# Reading the interface between a nanobody and a cupin protein

The starting design is a nanobody that rests all of its binding loops, the CDRs, against a cupin domain-containing protein from Xanthomonadales.

Target: MAFEGDASEAFAEVAPYRDGAVYVSYYSGSSEWERHPNGDEVVMVLEGTTTVILLGNAGEERFSLVEQELIVIPKGVWHRFEGSDRLKVMTITPQPTEHSLDTPTT

Starting design: QLQLVESGGGLVQAGGSMRLSCAASGFTFIASMGWHRQAPGKQRELVAKIGAGRTKYDDSVKGRFTISRDNTKNTVYLQMNSLKVEDTAVYYCAALEFQWHSSETYWGQGTQVTVSS

Structure prediction before any mutation:
């Protein structure tokens, strides 16, 4: 069964990689806003679905992802996962990660 | 084989400090660890948790309690300062493990913390 709740609780580090790590997760729910100031993040959907929301100067861009799809999230771009449904996901994530509970200003 | 073992509880005077430890064994991919507590006649409540790069605290313990994690020992700690009588409870360690077919929370057996006035 997938973990039900906030995504930040459900990501496990598999291995270090450069200034960050490879992570895996199996969850349903949403994340807070995040950004990674040191590099781009790869998000690869292994099973299930999610919507990745990127926050740009002109507003939000939304990308629905299903199995076998991926997105590269640019360095420094605020993003969140919304409505993840039994999502199995692998990420390659540069650290540190900055978080915001509220929609950030760009 | 999966085990969470708490230690460090006991009796302490109000205003004092105490450090709880929880050692995890048999786990492969731990996503998060944390502490919950249950006072007599109350529901178990979150105290603190620590995941990849993020900590969270219940409002009642912010500024007094600090959670930390030693990944080389798979051990989580709860430093409790400025203890109050209302902190009296059984404190449980929890770990969320990623498993390919499931993500599951495991619980320790608990350790009693008693704060006397």
């Amino acid at each position: 069964m997938a973990f039900e709740g906030d995504a930040s609780e459900a990501f496990a580090e598999v291995a270090p990689y450069r200034d960050g790590a490879v992570y895996v997760s199996y969850y349903s729910g949403s994340s807070e806003w995040e950004r990674h100031p040191n590099g781009d993040e790869v998000v690869m959907v292994l099973e299930g679905t999610t919507t990745v929301i990127l926050l740009g100067n002109a507003g939000e861009e939304r990308f629905s992802l299903v199995e076998q799809e991926l997105i590269v999230i640019p360095k420094g771009v605020w993003h969140r996962f919304e409505g993840s449904d039994r999502l199995k996901v692998m990420t390659i994530t540069p650290q540190p990660t900055e978080h915001s509970l509220d929609t950030p200003t760009t | 084989q999966l085990q969470l073992v708490e230690s460090g509880g006991g009796l302490v005077q109000a205003g004092g400090s105490m450090r709880l430890s929880c050692a995890a064994s048999g786990f492969t991919f731990i996503a998060s660890m944390g502490w919950h507590r249950q006072a007599p006649g109350k529901q178990r409540e979150l105290v603190a948790k620590i995941g990849a790069g993020r900590t969270k605290y219940d409002d009642s313990v912010k500024g007094r309690f600090t959670i930390s994690r030693d990944n080389t020992k798979n051990t989580v700690y709860l430093q409790m300062n400025s203890l109050k009588v209302e902190d009296t409870a059984v404190y449980y360690c929890a770990a969320l493990e990623f498993q390919w077919h499931s993500s599951e929370t495991y619980w320790g057996q608990g350790t009693q913390v008693t704060v006397s006035s």

All structures and rankings here come from computation, and none has been checked by experiment. Residues are numbered sequentially along each chain, without an antibody numbering scheme.

CDR1 lies along target E9 to V14, where a short helix leads into a strand. CDR2 forms salt bridges with target E9 and E32. CDR3 covers the target strand V24 to Y26 and reaches target L46, K88 and the N-terminal M1. Each candidate mutates the parent, meaning the best binder design so far.

## CDR3 and its neighboring loops

What follows from I30->L/F98->L, given that I30 only grazes target A12 while F98 lies against target V24, S25 and Y26?

Prediction: The candidate ranks lower, and the parent stays. No reliable pose emerges. Leucine may cover the strand less fully than an aromatic ring, but the effects of the two mutations cannot be separated.

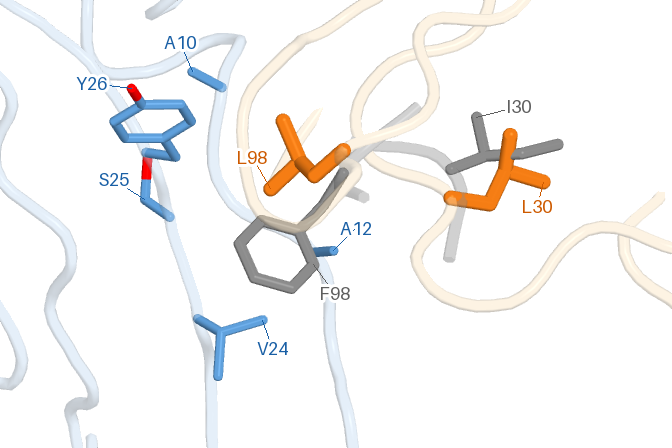
I30->L/F98->L near target A10, A12 and V24 to Y26, with old side chains gray, new ones orange and target residues blue. In every panel, a dashed line is a polar contact in that particular model; the text goes by what most predictions agree on, which may be fewer bonds.

Binder H101 shares a backbone-to-backbone hydrogen bond with target M1. What does H101->E do?

Prediction: The ranking is essentially unchanged, so the parent is retained. Glutamate makes the same bond, which presumably depends little on the side chain.

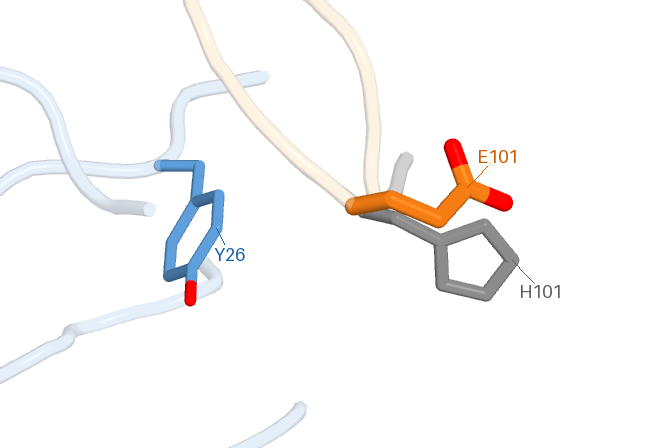
H101->E beside target Y26.

How does W100->F/H101->R fare, where W100 touches target L46 and bonds through its backbone to target K88, and H101 bonds to target M1?

Prediction: It ranks far lower and is dropped, with no dependable pose to inspect. Losing tryptophan's broad ring is a plausible cause, though the arginine could contribute.

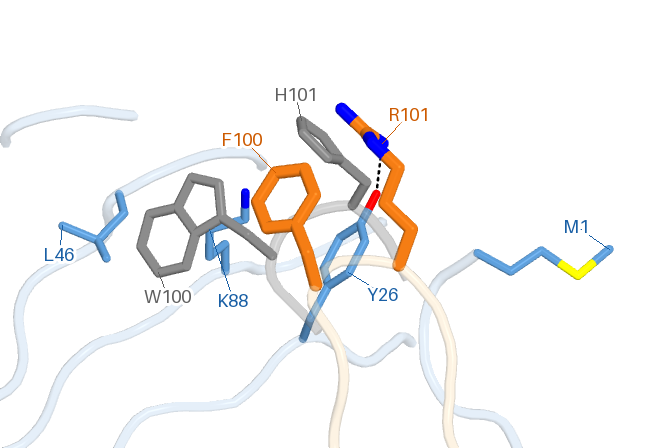
W100->F/H101->R with target M1, Y26, L46 and K88.

Binder A31 sits against target A10, F11 and A12. What if it changes along with H101, the partner of target M1, in A31->E/H101->Y?

Prediction: The pair is predicted to diminish binding sharply and is set aside. The binder cannot be placed with confidence. A long, charged side chain may not fit where alanine's methyl group sits, although this candidate does not isolate that effect.

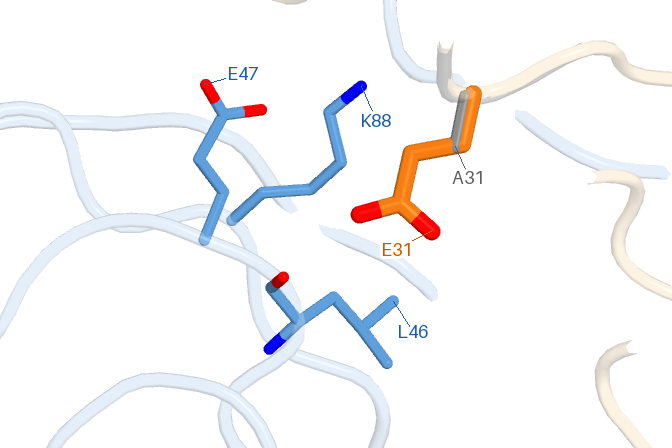
A31->E, with the old binder laid onto the new pose, near target L46, E47 and K88.

Binder R54 pairs with target E32 and leans on target H99, while binder L96 touches target F3, E9 and A10. Where does R54->F/L96->I land?

Prediction: It ranks far lower than the parent, which stays, and its pose is uncertain. Phenylalanine cannot form the salt bridge, and isoleucine branches closer to the backbone than leucine. Either change might be responsible.

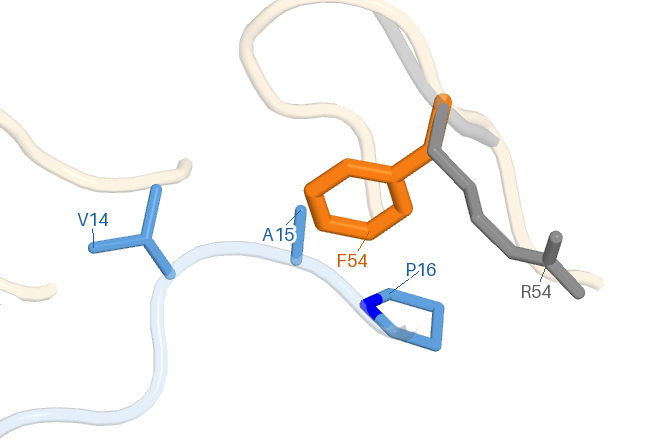
R54->F, with the old binder overlaid on the new pose, near target V14, A15 and P16.

## Around the target's short helix

Binder G51, in CDR2, has no consistent contact with the target. What comes of giving it a side chain with G51->N?

Prediction: This mutation is predicted to boost binding greatly, and the candidate becomes the parent. N51 hydrogen-bonds to the backbone of target S8, E9 and F11, and binder S32 gains a backbone-to-backbone bond with target E9. Asparagine's amide can both donate and accept hydrogen bonds, which probably suits the exposed backbone at the end of this helix.

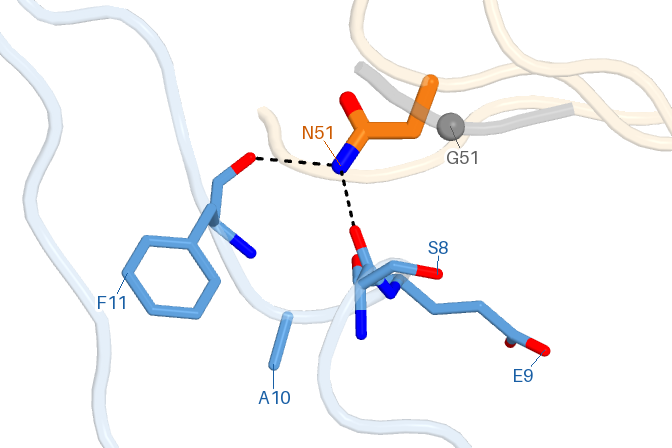
G51->N beside target S8, E9, A10 and F11.

What about A31->F, which puts an aromatic ring where alanine meets target A10, F11 and A12?

Prediction: The candidate ranks far lower and finds no convincing pose, so alanine stays. Since this mutation comes alone, it suggests that position 31 has little room, even for a hydrophobic group.

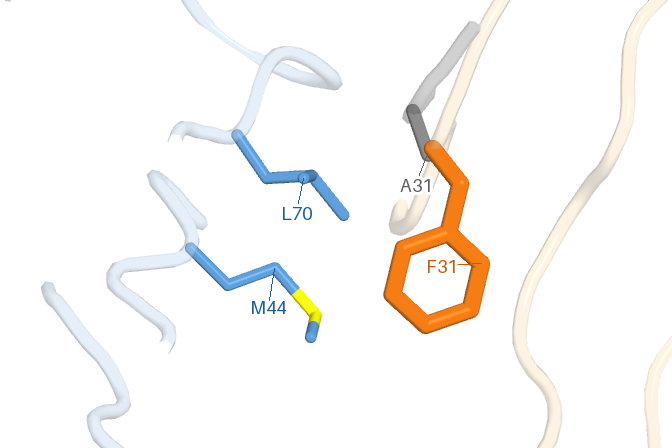
A31->F, with the old binder superimposed on the new pose, near target M44 and L70.

In the current parent, R54 forms a salt bridge with target E32 and both touches and hydrogen-bonds to target H99. Binder H101 still bonds to target M1. How does R54->K/H101->E compare?

Prediction: It ranks higher, and both mutations are carried forward. K54 forms salt bridges with target D6 and E32, hydrogen-bonds to target S8, and rests against target S8 and H99. E101 keeps the backbone bond. Binder K56 gives up its salt bridge to target D6, while binder W100 gains contact with target Y26 and loses its bond to target K88. Lysine's fit between the acidic residues seems the likelier cause, since H101->E was neutral earlier, but R54->K is not tested alone.

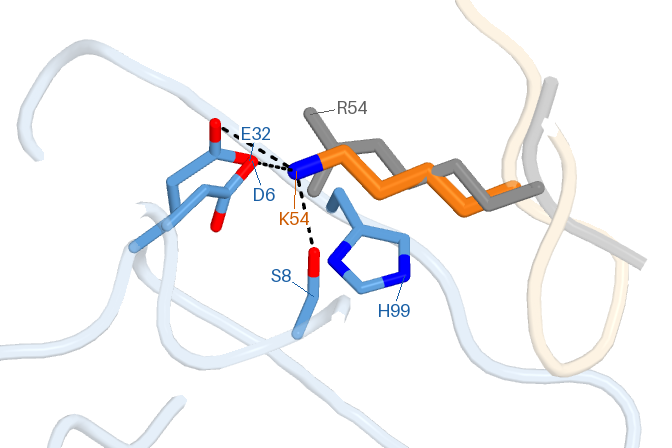
R54->K among target D6, S8, E32 and H99.

## Along the target's strands

Binder W100 now lies across target V24, Y26, L46 and K88. What is the effect of W100->R?

Prediction: Expected binding falls steeply, no trustworthy pose remains, and tryptophan is kept. This largely nonpolar patch probably favors a broad ring over a flexible side chain that brings positive charge near target K88.

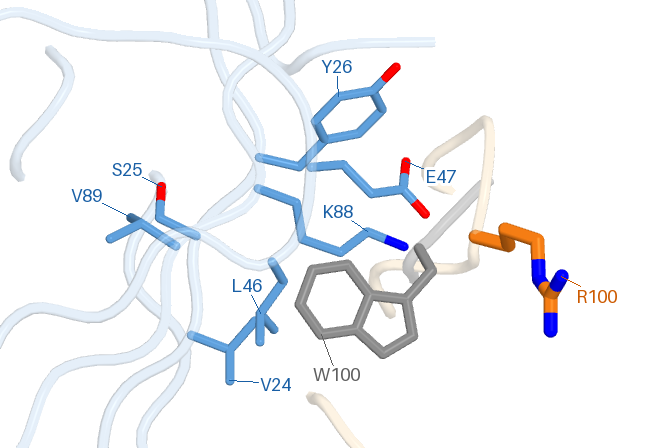
W100->R with target V24 to Y26, L46, E47, K88 and V89.

In CDR1, F29 touches target V14, and A31 touches target A10 and A12. What happens with F29->T/A31->Q?

Prediction: The pair ranks far lower and is discarded. T29 contacts target A12 and V14, while Q31 touches target A12 and bonds to the backbone of target E9. However, binder S32 loses its backbone bond to that glutamate, and both S32 and binder K49 stop packing against it. The new contacts apparently fail to repay those losses, though neither mutation can be blamed alone.

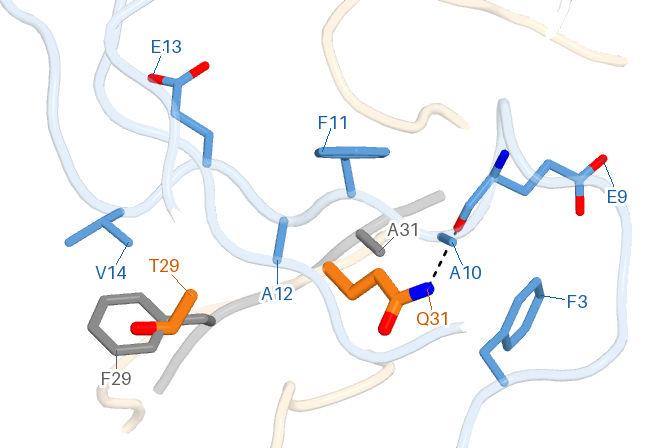
F29->T/A31->Q alongside target F3 and E9 to V14.

## CDR2 at the end of the helix

Binder N51 bonds to the backbone of target S8, E9 and F11. How does a shorter polar residue do there, in N51->S?

Prediction: Serine ranks far lower, so asparagine stays. Of those bonds, only the one to target S8 survives. Despite some gains elsewhere, binder S32 no longer packs against target E9, and binder A52 leaves target Y23. A hydroxyl probably cannot span the backbone groups that the amide connects.

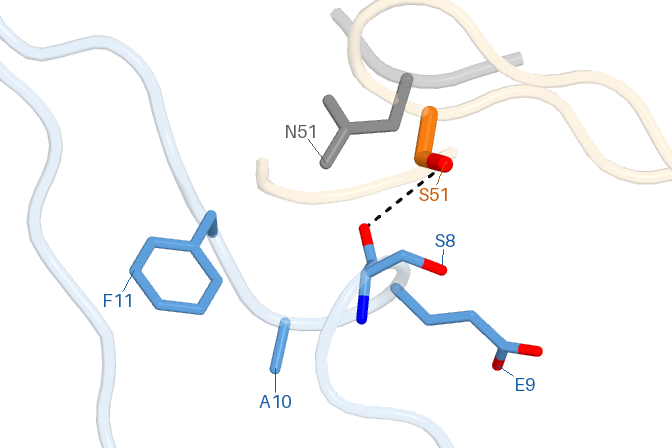
N51->S next to target S8 to F11.

Suppose those N51 bonds and the W100 contacts with target V24, Y26, L46 and K88 are both in play. What does N51->Y/W100->I give?

Prediction: The combination is predicted to diminish binding greatly and is not kept. Y51 rests on target S8 and E9 without the hydrogen bonds. I100 makes a backbone bond to target K88 but lacks tryptophan's packing. Either loss could matter.

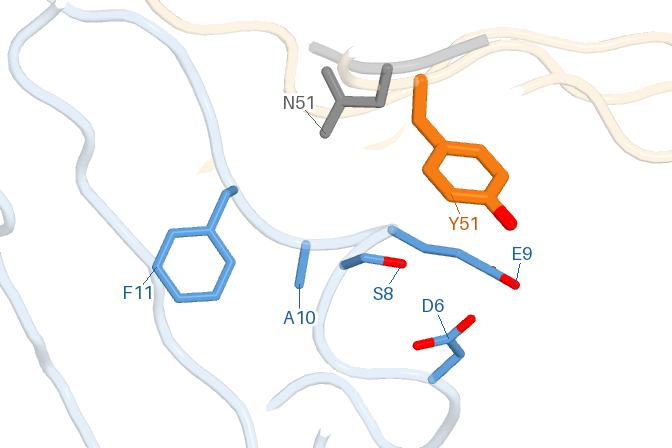
N51->Y, from the paired mutation, with target D6 and S8 to F11.

And N51->Y by itself, replacing only the amide that bonds to target S8, E9 and F11?

Prediction: This also ranks far lower, leaving the parent in place. Y51 again lies on target S8 and E9, and binder S32 and A52 lose their packing. Tyrosine is thus sufficient for a large drop, probably because bulk cannot replace the amide's bonds. The separate cost of W100->I remains unknown.

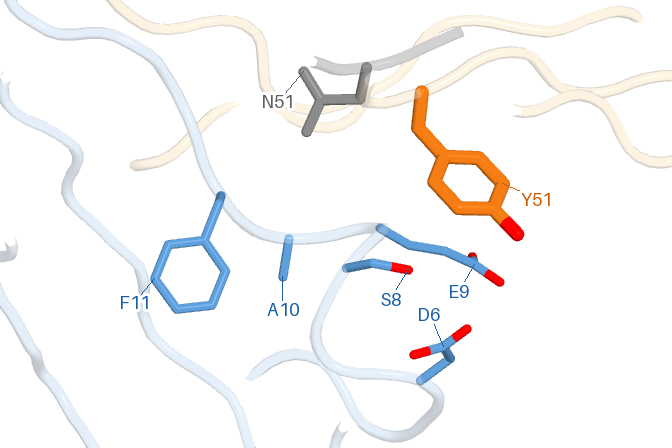
N51->Y alone, with target D6 and S8 to F11.

Next door, binder A52 touches target Y23. What does the larger side chain of A52->I change?

Prediction: The ranking hardly moves, and alanine is retained. I52 reaches target F11 as well as Y23, but binder N71, in the framework, loses its hydrogen bond to target E13. Binder W100 trades contact with target Y26 for a bond to target K88. The gains and losses may cancel.

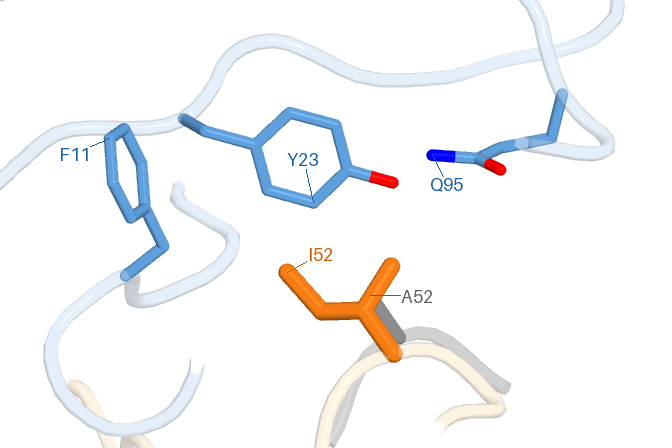
A52->I near target F11, Y23 and Q95.

## CDR1 and CDR3 along the target's N-terminal stretch

Binder L96 rests against target F3. How does the interface respond to L96->R?

Prediction: The candidate ranks lower, and leucine stays. R96 keeps that contact and adds a salt bridge to target E9, but binder S32 loses its backbone bond there. With binder K49 already paired to this glutamate, another positive charge may offer too little to offset the disturbance.

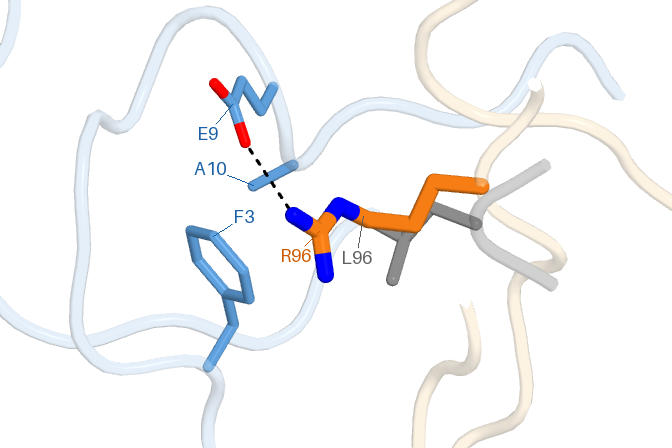
L96->R with target F3, E9 and A10.

Binder I30 makes only glancing contact with target A12 and E13. What should we expect of I30->Y?

Prediction: Modelled binding drops sharply, and the mutation is left behind. Y30 merely brushes target F11, A12 and E13, so the contacts do not explain the result. An effect on the shape of CDR1 is one possibility.

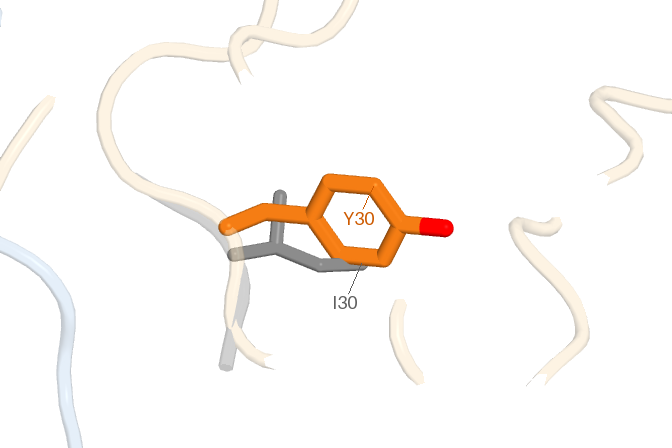
I30->Y, with no target residue close enough to be drawn.

Binder S32 lies against target E9, and their backbones share a hydrogen bond. Where does S32->Y rank?

Prediction: It comes out about level with the parent, which is kept. Y32 preserves both interactions, while other contacts shift in both directions. The ring is probably tolerated because it leaves the backbone bond intact.

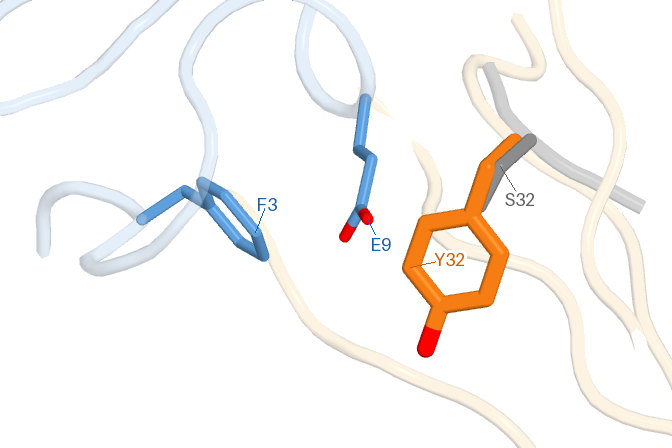
S32->Y beside target F3 and E9.

In CDR3, S102 packs against target M1. What results when S102->G removes its side chain?

Prediction: Glycine is predicted to boost binding, and this candidate becomes the parent. G102 only skims target M1 and Y26, while binder W100 regains its backbone bond to target K88 and loses contact with target Y26. Glycine's flexibility may let the loop settle more comfortably.

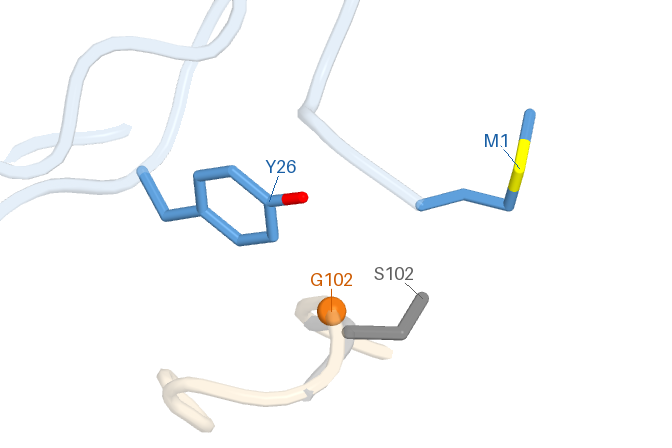
S102->G near target M1 and Y26.

Binder E101 holds target M1 backbone to backbone. What difference does E101->Y make?

Prediction: The two designs rank about the same, so glutamate stays. Y101 makes the same bond, again suggesting that the backbone does the work at this position.

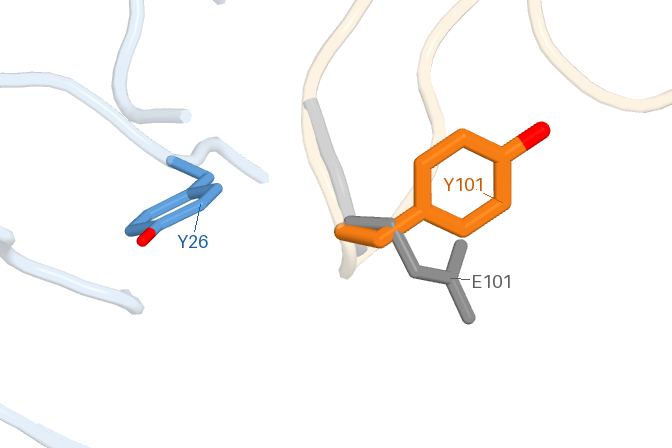
E101->Y beside target Y26.

## The whole interface

The best design overall carries G51->N/R54->K/H101->E/S102->G. It ranks far higher than the start, and its interface is predicted with confidence.

Final design: QLQLVESGGGLVQAGGSMRLSCAASGFTFIASMGWHRQAPGKQRELVAKINAGKTKYDDSVKGRFTISRDNTKNTVYLQMNSLKVEDTAVYYCAALEFQWEGSETYWGQGTQVTVSS

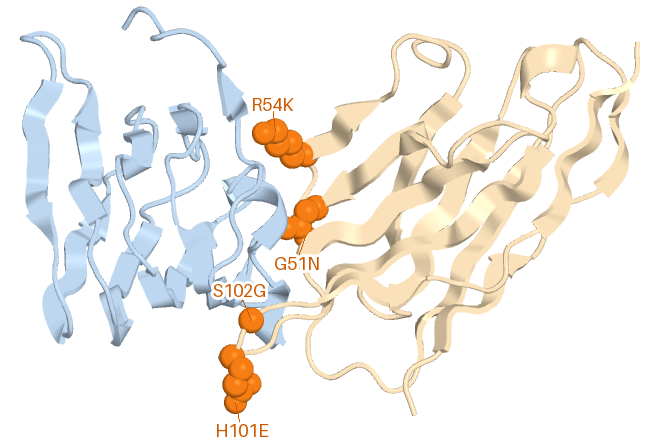
The final complex, with the target pale blue, the binder pale orange and the side chains that differ from the start as orange spheres.

What does this target want from a binder? Around its short helix, the predictions favor precise polar contacts: asparagine at binder position 51 for the backbone of target S8, E9 and F11, binder K49 paired with target E9, and a positive residue at 54, probably best as lysine, between target D6 and E32. On the strands they favor broad aromatic cover, most clearly binder W100 over target V24, L46 and K88. Binder F29 and F98 also pack on strands, although they are changed only alongside other mutations.

Elsewhere in the binder, the predictions favor a small alanine at 31, isoleucine at 30, leucine at 96 against target F3, and a flexible glycine at 102. Positions 32 and 101, which bond through their backbones, tolerate the single mutations tried, as does 52. The changes to avoid are bulk at 31, tyrosine at 30, serine or tyrosine at 51, and arginine at 96 or 100. An added contact is a doubtful bargain when it costs the backbone bond between binder position 32 and target E9.